The binder covers a surface of bacterial phosphoenolpyruvate phosphomutase made up of an accessible β-strand, the helix beside it and several neighbouring loops. The designs form a ranked series of variants of a 71-residue minibinder. Nothing is measured in the laboratory: every structure and every outcome is a computed prediction.

Target sequence: MGLLAPDIGKRAAAYEAAGADMILIHSKQKAPDEVESFVRAWSGKALIVIVPTAYPEMNEERIKALGRIAIVIYGNHAIRASVTAMKDVFARILKDRGIHNVNRDIVSVEEVFRLQRMDQVKVDEERFLE

Starting binder sequence: REAKLAFVTADPEDARLMNSALRLFAEGRRGSRAVRRRSIRELARMARETDDDDVRFIILGMIAQLRRMLQ

Folding the sequences together gives this model.
Amino acid sequence: MGLLAPDIGKRAAAYEAAGADMILIHSKQKAPDEVESFVRAWSGKALIVIVPTAYPEMNEERIKALGRIAIVIYGNHAIRASVTAMKDVFARILKDRGIHNVNRDIVSVEEVFRLQRMDQVKVDEERFLE
Amino acid sequence: REAKLAFVTADPEDARLMNSALRLFAEGRRGSRAVRRRSIRELARMARETDDDDVRFIILGMIAQLRRMLQ
Repeated sequence: MGLLAPDIGKRAAAYEAAGADMILIHSKQKAPDEVESFVRAWSGKALIVIVPTAYPEMNEERIKALGRIAIVIYGNHAIRASVTAMKDVFARILKDRGIHNVNRDIVSVEEVFRLQRMDQVKVDEERFLE
Repeated sequence: REAKLAFVTADPEDARLMNSALRLFAEGRRGSRAVRRRSIRELARMARETDDDDVRFIILGMIAQLRRMLQ
């Protein structure tokens, strides 16, 4: 089951002909070969969107070398990092029996409020759906 | 007009699931509050059904956006 089959490109072209403005090309494989094969062959006007969670070797440099990719979605890395950080903080509070040591290693309440006033990093599908 | 997204993958079950989710999301965004609530319920079911973490997180983002619109 691979993106080397010509029908994947034909399906994407059919979606574009039916009015799609963006094509999200996705693969469950742990390597980017299927996605890269599709992108290299793509000649349509629709913007290409990828979600490279499963193939981290597809970094910014590799994406730029391919060209034609308009949107990269990093769907869960920040939230996963947050869970890791929260688990670590709670473990340290339990070990230290208090917060004095942890307080040096976490952002201030003032910084949290500052970040809450910043514009959020947009999820591209939200913006492109309106 | 609204930008239209299509999902393309080699796995036909994931393709059907995600394209159904895209339709439900569009309906929920454009529809009444009742339609929006129904879309959220259906999307939640689909998020539980998929075995692809990326697909799941995209659907959860759709749900979050529709929930914000209900407030």

In the starting model, binder residues K4 to V8 form a strand that pairs with target residues D21 to H26. The target helix presents I8, R11, A12 and Y15 alongside, and target K28 forms salt bridges with binder D11, D14 and D51. The binder's third helix reaches target V51, T53 and N76. Each variant is built on and compared with the reference, meaning the best design up to that point. All replacements are in the binder.

## Variant 1: A3R

A3R is a predicted improvement on the reference in binding to the target. In the loop preceding the binder strand, alanine only grazes target D21 and M22, whereas arginine rests against both. The longer side chain probably helps by covering more surface, and its charge may suit the nearby aspartate, although no salt bridge is modelled. A3R is carried forward.

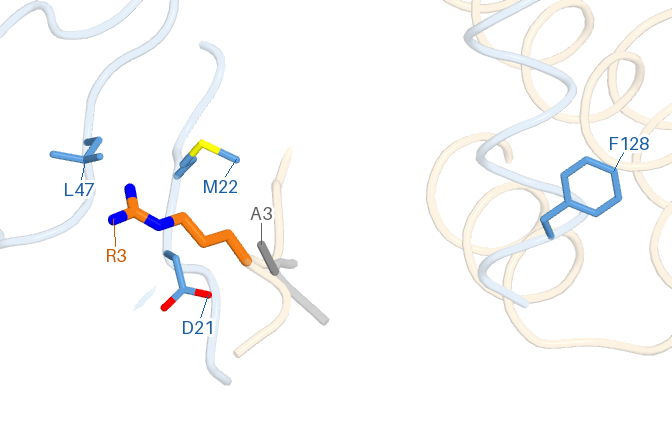
A3R beside target D21, M22, L47 and F128, with the old side chain in gray, the new one in orange and target residues in blue. Throughout, dashed lines are the polar contacts of just the one model drawn; some don't hold up in repeat predictions, and the text doesn't count them.

## Variant 2: D11S

D11S pushes predicted binding sharply downward. In the reference, this loop aspartate forms a salt bridge with target K28; with serine, the binder cannot be placed reliably on the target. Serine is shorter and uncharged, so loss of the ion pair is the likely cause, even though other binder aspartates remain available to the lysine. D11 is retained.

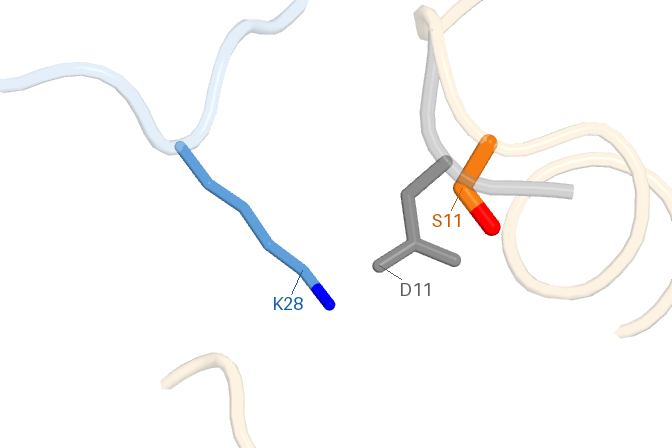
D11S shown with target K28.

## Variant 3: R3P

Within the binder, R3P leaves the expected affinity essentially unaltered. Proline lies against target D21 and M22, as arginine does. That an uncharged ring serves about equally well suggests that the advantage over alanine at this loop position comes from surface contact more than from positive charge. The reference keeps R3.

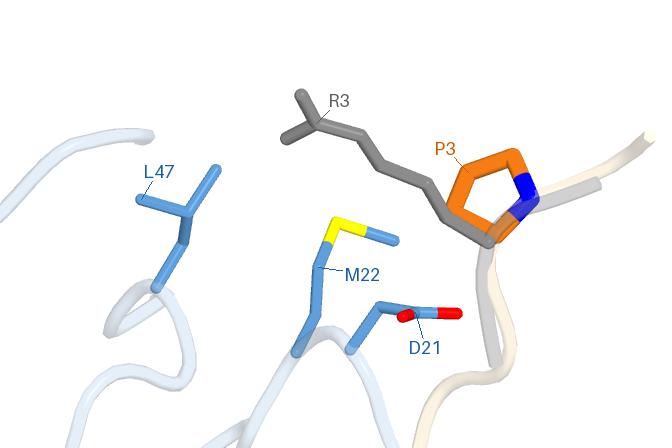
R3P with target D21, M22 and L47.

## Variant 4: V55P

The V55P variant underperforms the reference in modelled binding. Valine in the third helix makes only marginal contact with target H26, and proline sits against it more fully. Elsewhere, binder A10 gains a backbone hydrogen bond to target R11, but binder T9 stops packing against H26 and binder D11 loses its salt bridge to target K28. Proline may distort the helix and shift these loop contacts. The replacement is dropped.

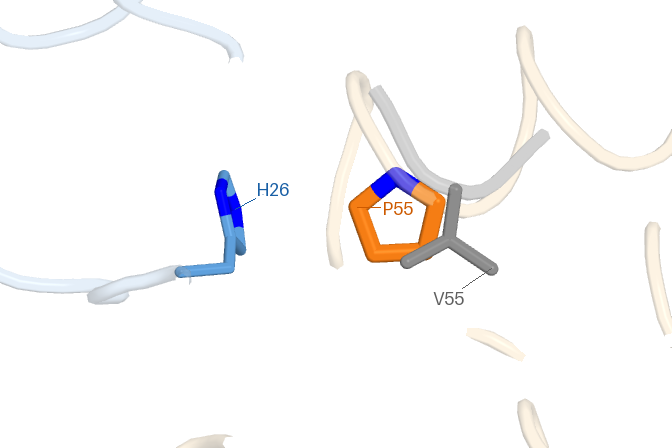
V55P next to target H26.

## Variant 5: V8M/A10K

V8M/A10K is a large predicted regression from the reference. Binder V8, at the end of the strand, nestles among target I8, A12, Y15, I23 and I25 while its backbone pairs with L24 and H26. Binder A10, in the following loop, only skims target L4, I8, R11, H26 and E34. The variant yields no dependable bound arrangement. Methionine may crowd the valine's site, but the effects of the two replacements cannot be separated. Neither is kept.

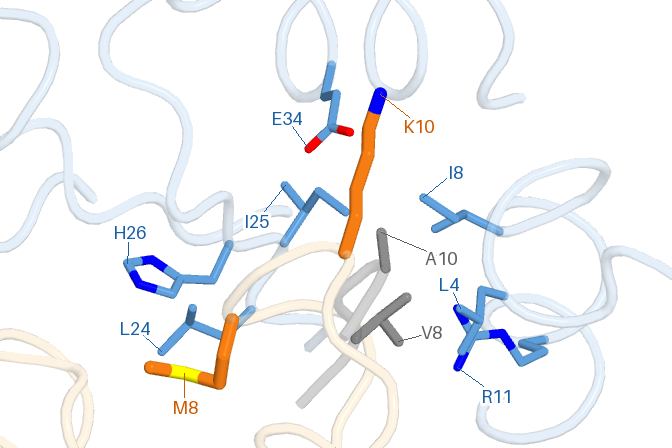
V8M/A10K laid onto the earlier design's pose, with target L4, I8, R11, L24, I25, H26 and E34.

## Variant 6: D54H

D54H moves computed binding downward. The aspartate, in the third helix, contacts target H26, V51 and T53 and forms a hydrogen bond with T53. Histidine still meets H26 and T53 and reaches target A54, but gives up both V51 and the hydrogen bond. A small hydrogen-bond acceptor appears to fit better here, and a new bond from the backbone of binder A10 to target R11 seems not to compensate. D54 stays.

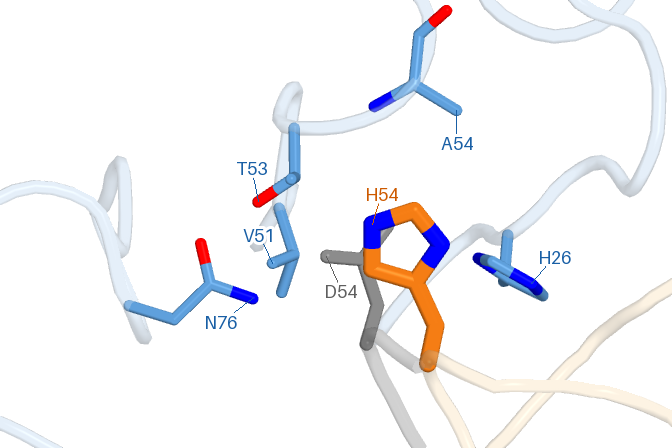
D54H among target H26, V51, T53, A54 and N76.

## Variant 7: K4V

The K4V replacement greatly decreases the binder's predicted affinity. Lysine begins the binder strand, lying against target G19 and making backbone hydrogen bonds with D21 and M22. With valine, the model finds no trustworthy placement. Valine generally suits strands and could make the same backbone bonds, so the contacts do not fully explain the loss; lysine's reach or charge may matter. K4 is retained.

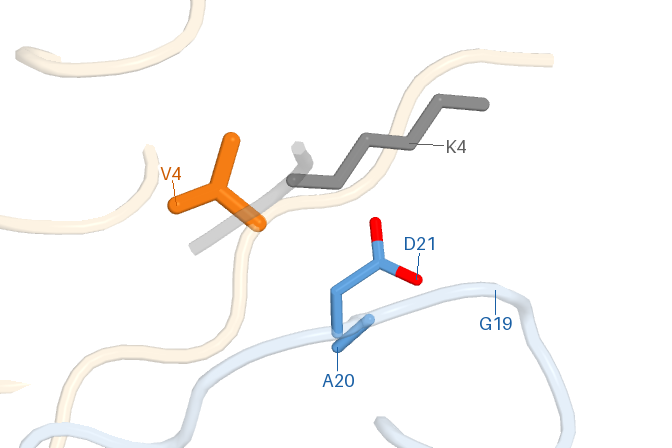
K4V superimposed on the earlier design's pose, with target G19, A20 and D21.

## Variant 8: D14M/N19A

The D14M/N19A variant outperforms the reference in predicted binding. Both positions lie in the first helix. M14 exchanges a salt bridge with target K28 for packing against H26 and K28, while A19 gives up a hydrogen bond to target Y15 and has no consistent partner. Binder D11 now also packs against K28, whereas binder T9 and D52 lose their packing against H26 and K28, respectively.

With D11 already supplying a countercharge, a nonpolar neighbour for the lysine's hydrocarbon stem may be worth more than another carboxylate. Alanine may also stabilize the helix, so neither replacement can be credited alone. Both are carried forward.

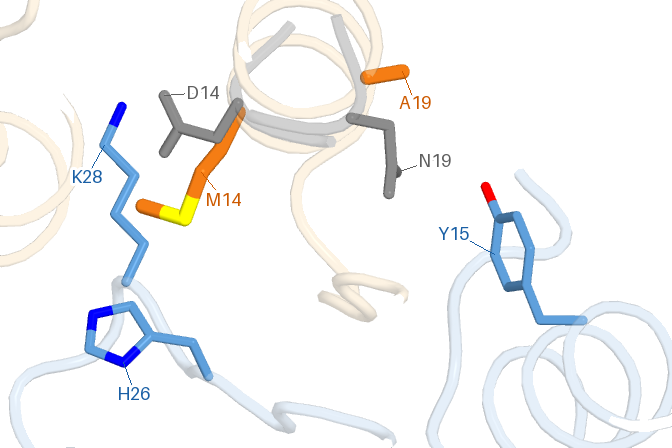
D14M/N19A with target Y15, H26 and K28.

## Variant 9: V8K

V8K represents a severe regression in computed binding. No reliable complex is obtained once lysine replaces the strand valine that sits among target I8, A12, Y15, I23 and I25. A long, charged side chain would have to shed water to enter this largely nonpolar pocket, which plausibly disrupts the adjoining strand pairing as well. The reference is unchanged.

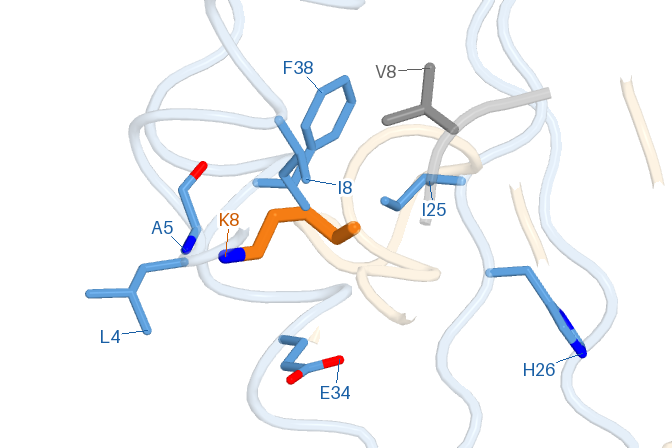
V8K laid onto the earlier design's pose, with target L4, A5, I8, I25, H26, E34 and F38.

## Variant 10: F7N

F7N drives expected binding steeply downward. Phenylalanine projects from the binder strand onto target L24 and H26, and the asparagine variant has no well-defined position on the target. The small polar amide probably cannot replace the ring's broad contact, and asparagine is also less inclined to form a strand. F7 is kept.

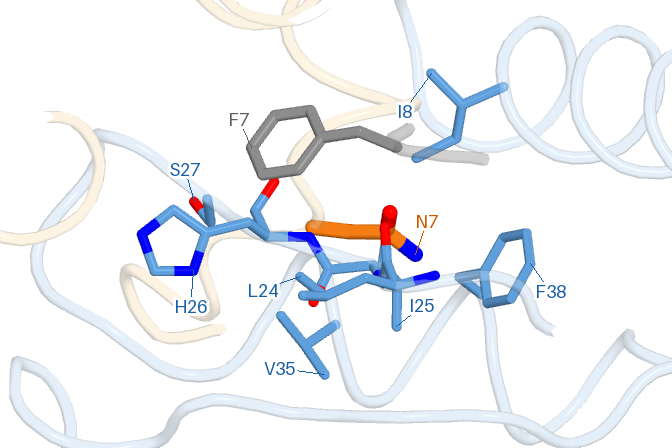
F7N superimposed on the earlier design's pose, with target I8, L24, I25, H26, S27, V35 and F38.

## Variant 11: F7L

Within the binder strand, F7L strongly decreases modelled affinity. Leucine preserves nonpolar character at the position facing target L24 and H26, yet the bound arrangement is again uncertain. Taken with F7N, this suggests that hydrophobicity alone is insufficient and that the size or flat face of the aromatic ring matters. The replacement is not adopted.

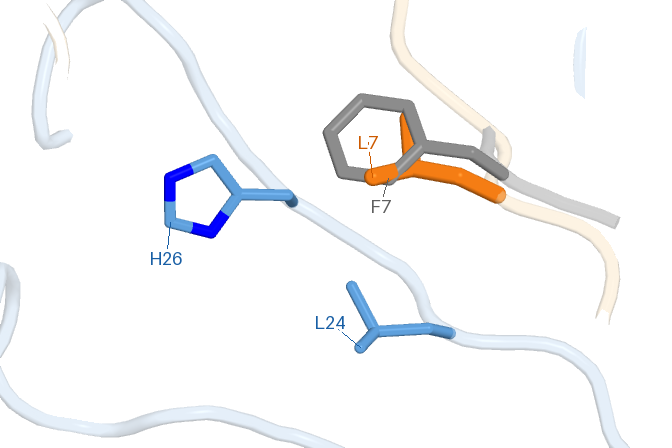
F7L beside target L24 and H26.

## Variant 12: A15E

The A15E variant is predicted to bind better than the reference. Alanine in the first helix scarcely reaches target R11. Glutamate lies against both R11 and Y15, forming a salt bridge with the arginine and a hydrogen bond with the tyrosine. Its length and charge appear well matched to this polar pair on the target helix. Contact between binder R3 and target M22 also reappears in this model. A15E is carried forward.

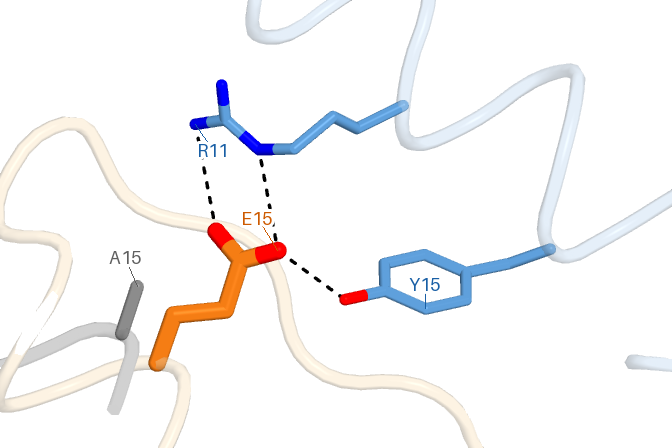
A15E with target R11 and Y15.

## Variant 13: E15Y/F57L

E15Y/F57L is a large step back from the reference in predicted binding. Tyrosine at binder position 15 still touches target R11 and hydrogen-bonds to target Y15, but cannot form the salt bridge. In the third helix, F57 contacts target N76 and I79, whereas leucine meets G75 and N76. Binder T9 also loses its backbone hydrogen bond to R11, although binder V8 gains contact with target F38 and binder A10 with target I8. The missing charge, the lost I79 contact or both could be responsible. Neither replacement is kept.

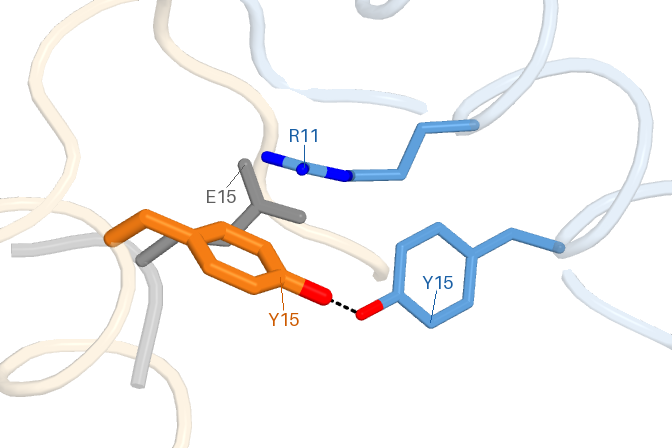
E15Y shown with target R11 and Y15.

## Variant 14: V8L

V8L sends computed binding far lower. Leucine preserves the backbone bonds to target L24 and H26, retains all of valine's packing partners and additionally reaches target R11 and F38. Meanwhile, binder E15 no longer packs against R11. These contacts do not readily account for so large a decline. The pocket may be sized for valine, whose β-branched shape also favors a strand, so touching more residues need not mean a better fit. V8 remains.

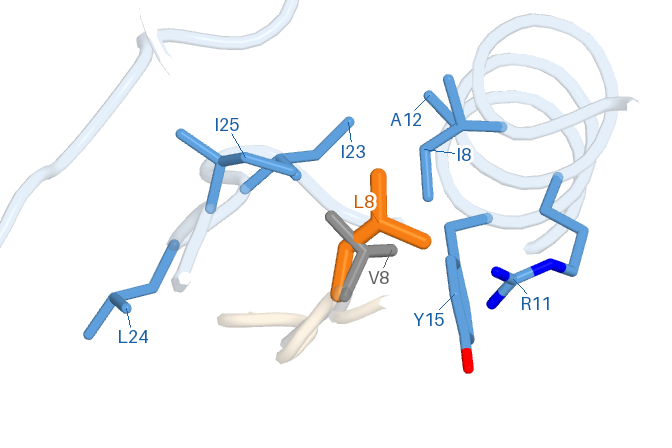
V8L among target I8, R11, A12, Y15, I23, L24 and I25.

## Variant 15: I58L

The I58L replacement does not appreciably alter predicted affinity. Isoleucine in the third helix lightly brushes target L24 and V51, while leucine settles against target I73, and binder T9 regains its packing against target H26. The two side chains have the same size and similar hydrophobicity, and seem interchangeable at this lightly engaged position. The reference keeps I58.

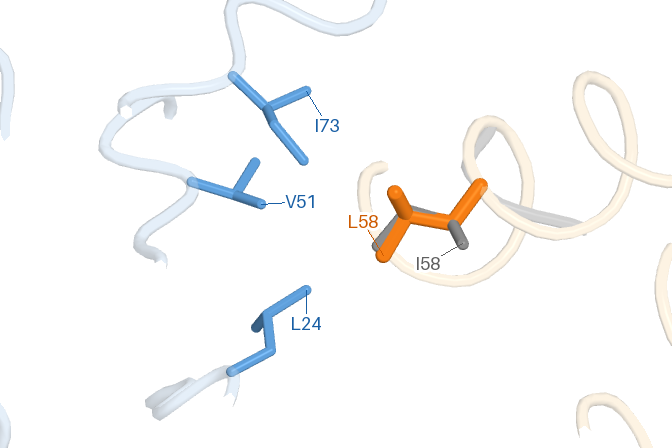
I58L with target L24, V51 and I73.

## Variant 16: T9N/D52T

The T9N/D52T variant falls far short of the reference in modelled binding. Both original loop residues engage target H26: T9 hydrogen-bonds to its backbone, and D52 also forms a hydrogen bond with it. The backbone of T9 additionally bonds to target R11. The variant cannot be positioned with confidence, possibly because the polar network around H26 is disturbed, but the share of each replacement is unknown. Both are discarded.

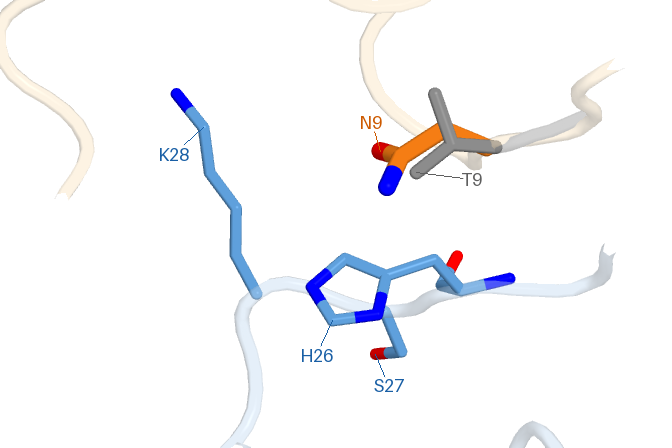
T9N beside target H26, S27 and K28.

## Variant 17: A10R

A10R brings essentially no change from the reference in expected binding. The loop alanine has only glancing contact with target I8, R11, H26 and E34. Arginine lies against I8 and E34 and forms a salt bridge with the latter, while binder V8 loses contact with target I23. The new ion pair may be offset by that loss or by the cost of ordering a flexible side chain. A10 is retained.

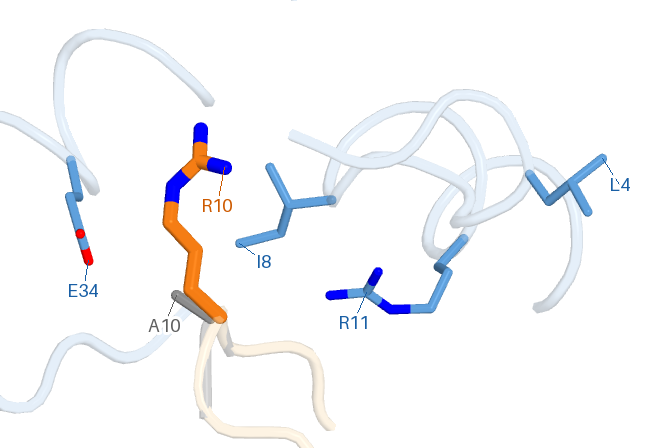
A10R with target L4, I8, R11 and E34.

## Final design and interface preferences

The best design is variant 12, which carries A3R/D14M/A15E/N19A relative to the start. Its predicted binding is far better than that of the starting design, and its interface is modelled with confidence.

Final binder sequence: RERKLAFVTADPEMERLMASALRLFAEGRRGSRAVRRRSIRELARMARETDDDDVRFIILGMIAQLRRMLQ

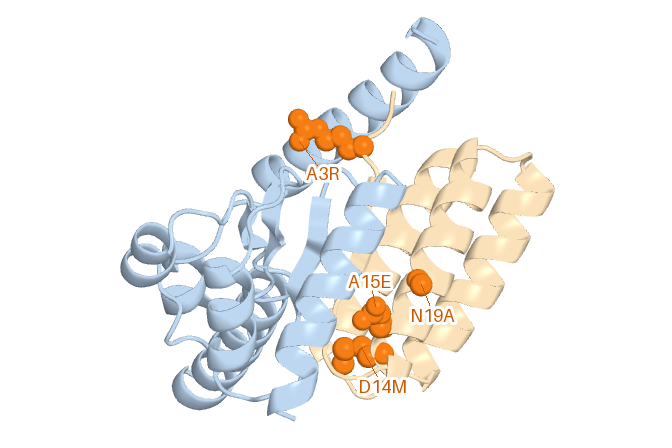
The whole final complex, with the target in pale blue, the binder in pale orange and side chains that differ from the start as orange spheres.

The predictions favor a binder strand paired with target D21 to H26 and carrying closely matched side chains. These are lysine at binder position 4, phenylalanine at 7 over target L24 and H26, and a compact valine at 8 in the nonpolar pocket between the target's strand and helix. Just before the strand, either arginine or proline at position 3 covers target D21 and M22.

Around this core, the models favor acidic binder residues with specific target partners: D11 with K28, E15 with R11 and Y15, and D54 with T53. Methionine at 14 and alanine at 19 are favored as a pair. Binder T9 and D52 at target H26, and binder F57 at target N76 and I79, appear worth preserving, although the evidence comes only from paired replacements.

The predictions argue against a larger or charged residue at binder position 8, loss of the ring at 7, valine at 4, removal of the carboxylate at 11 or 54, and proline at 55. Added contacts at positions 10 and 58 bring no clear computed benefit, suggesting that this surface rewards a precise match of shape and charge more than extra contact alone.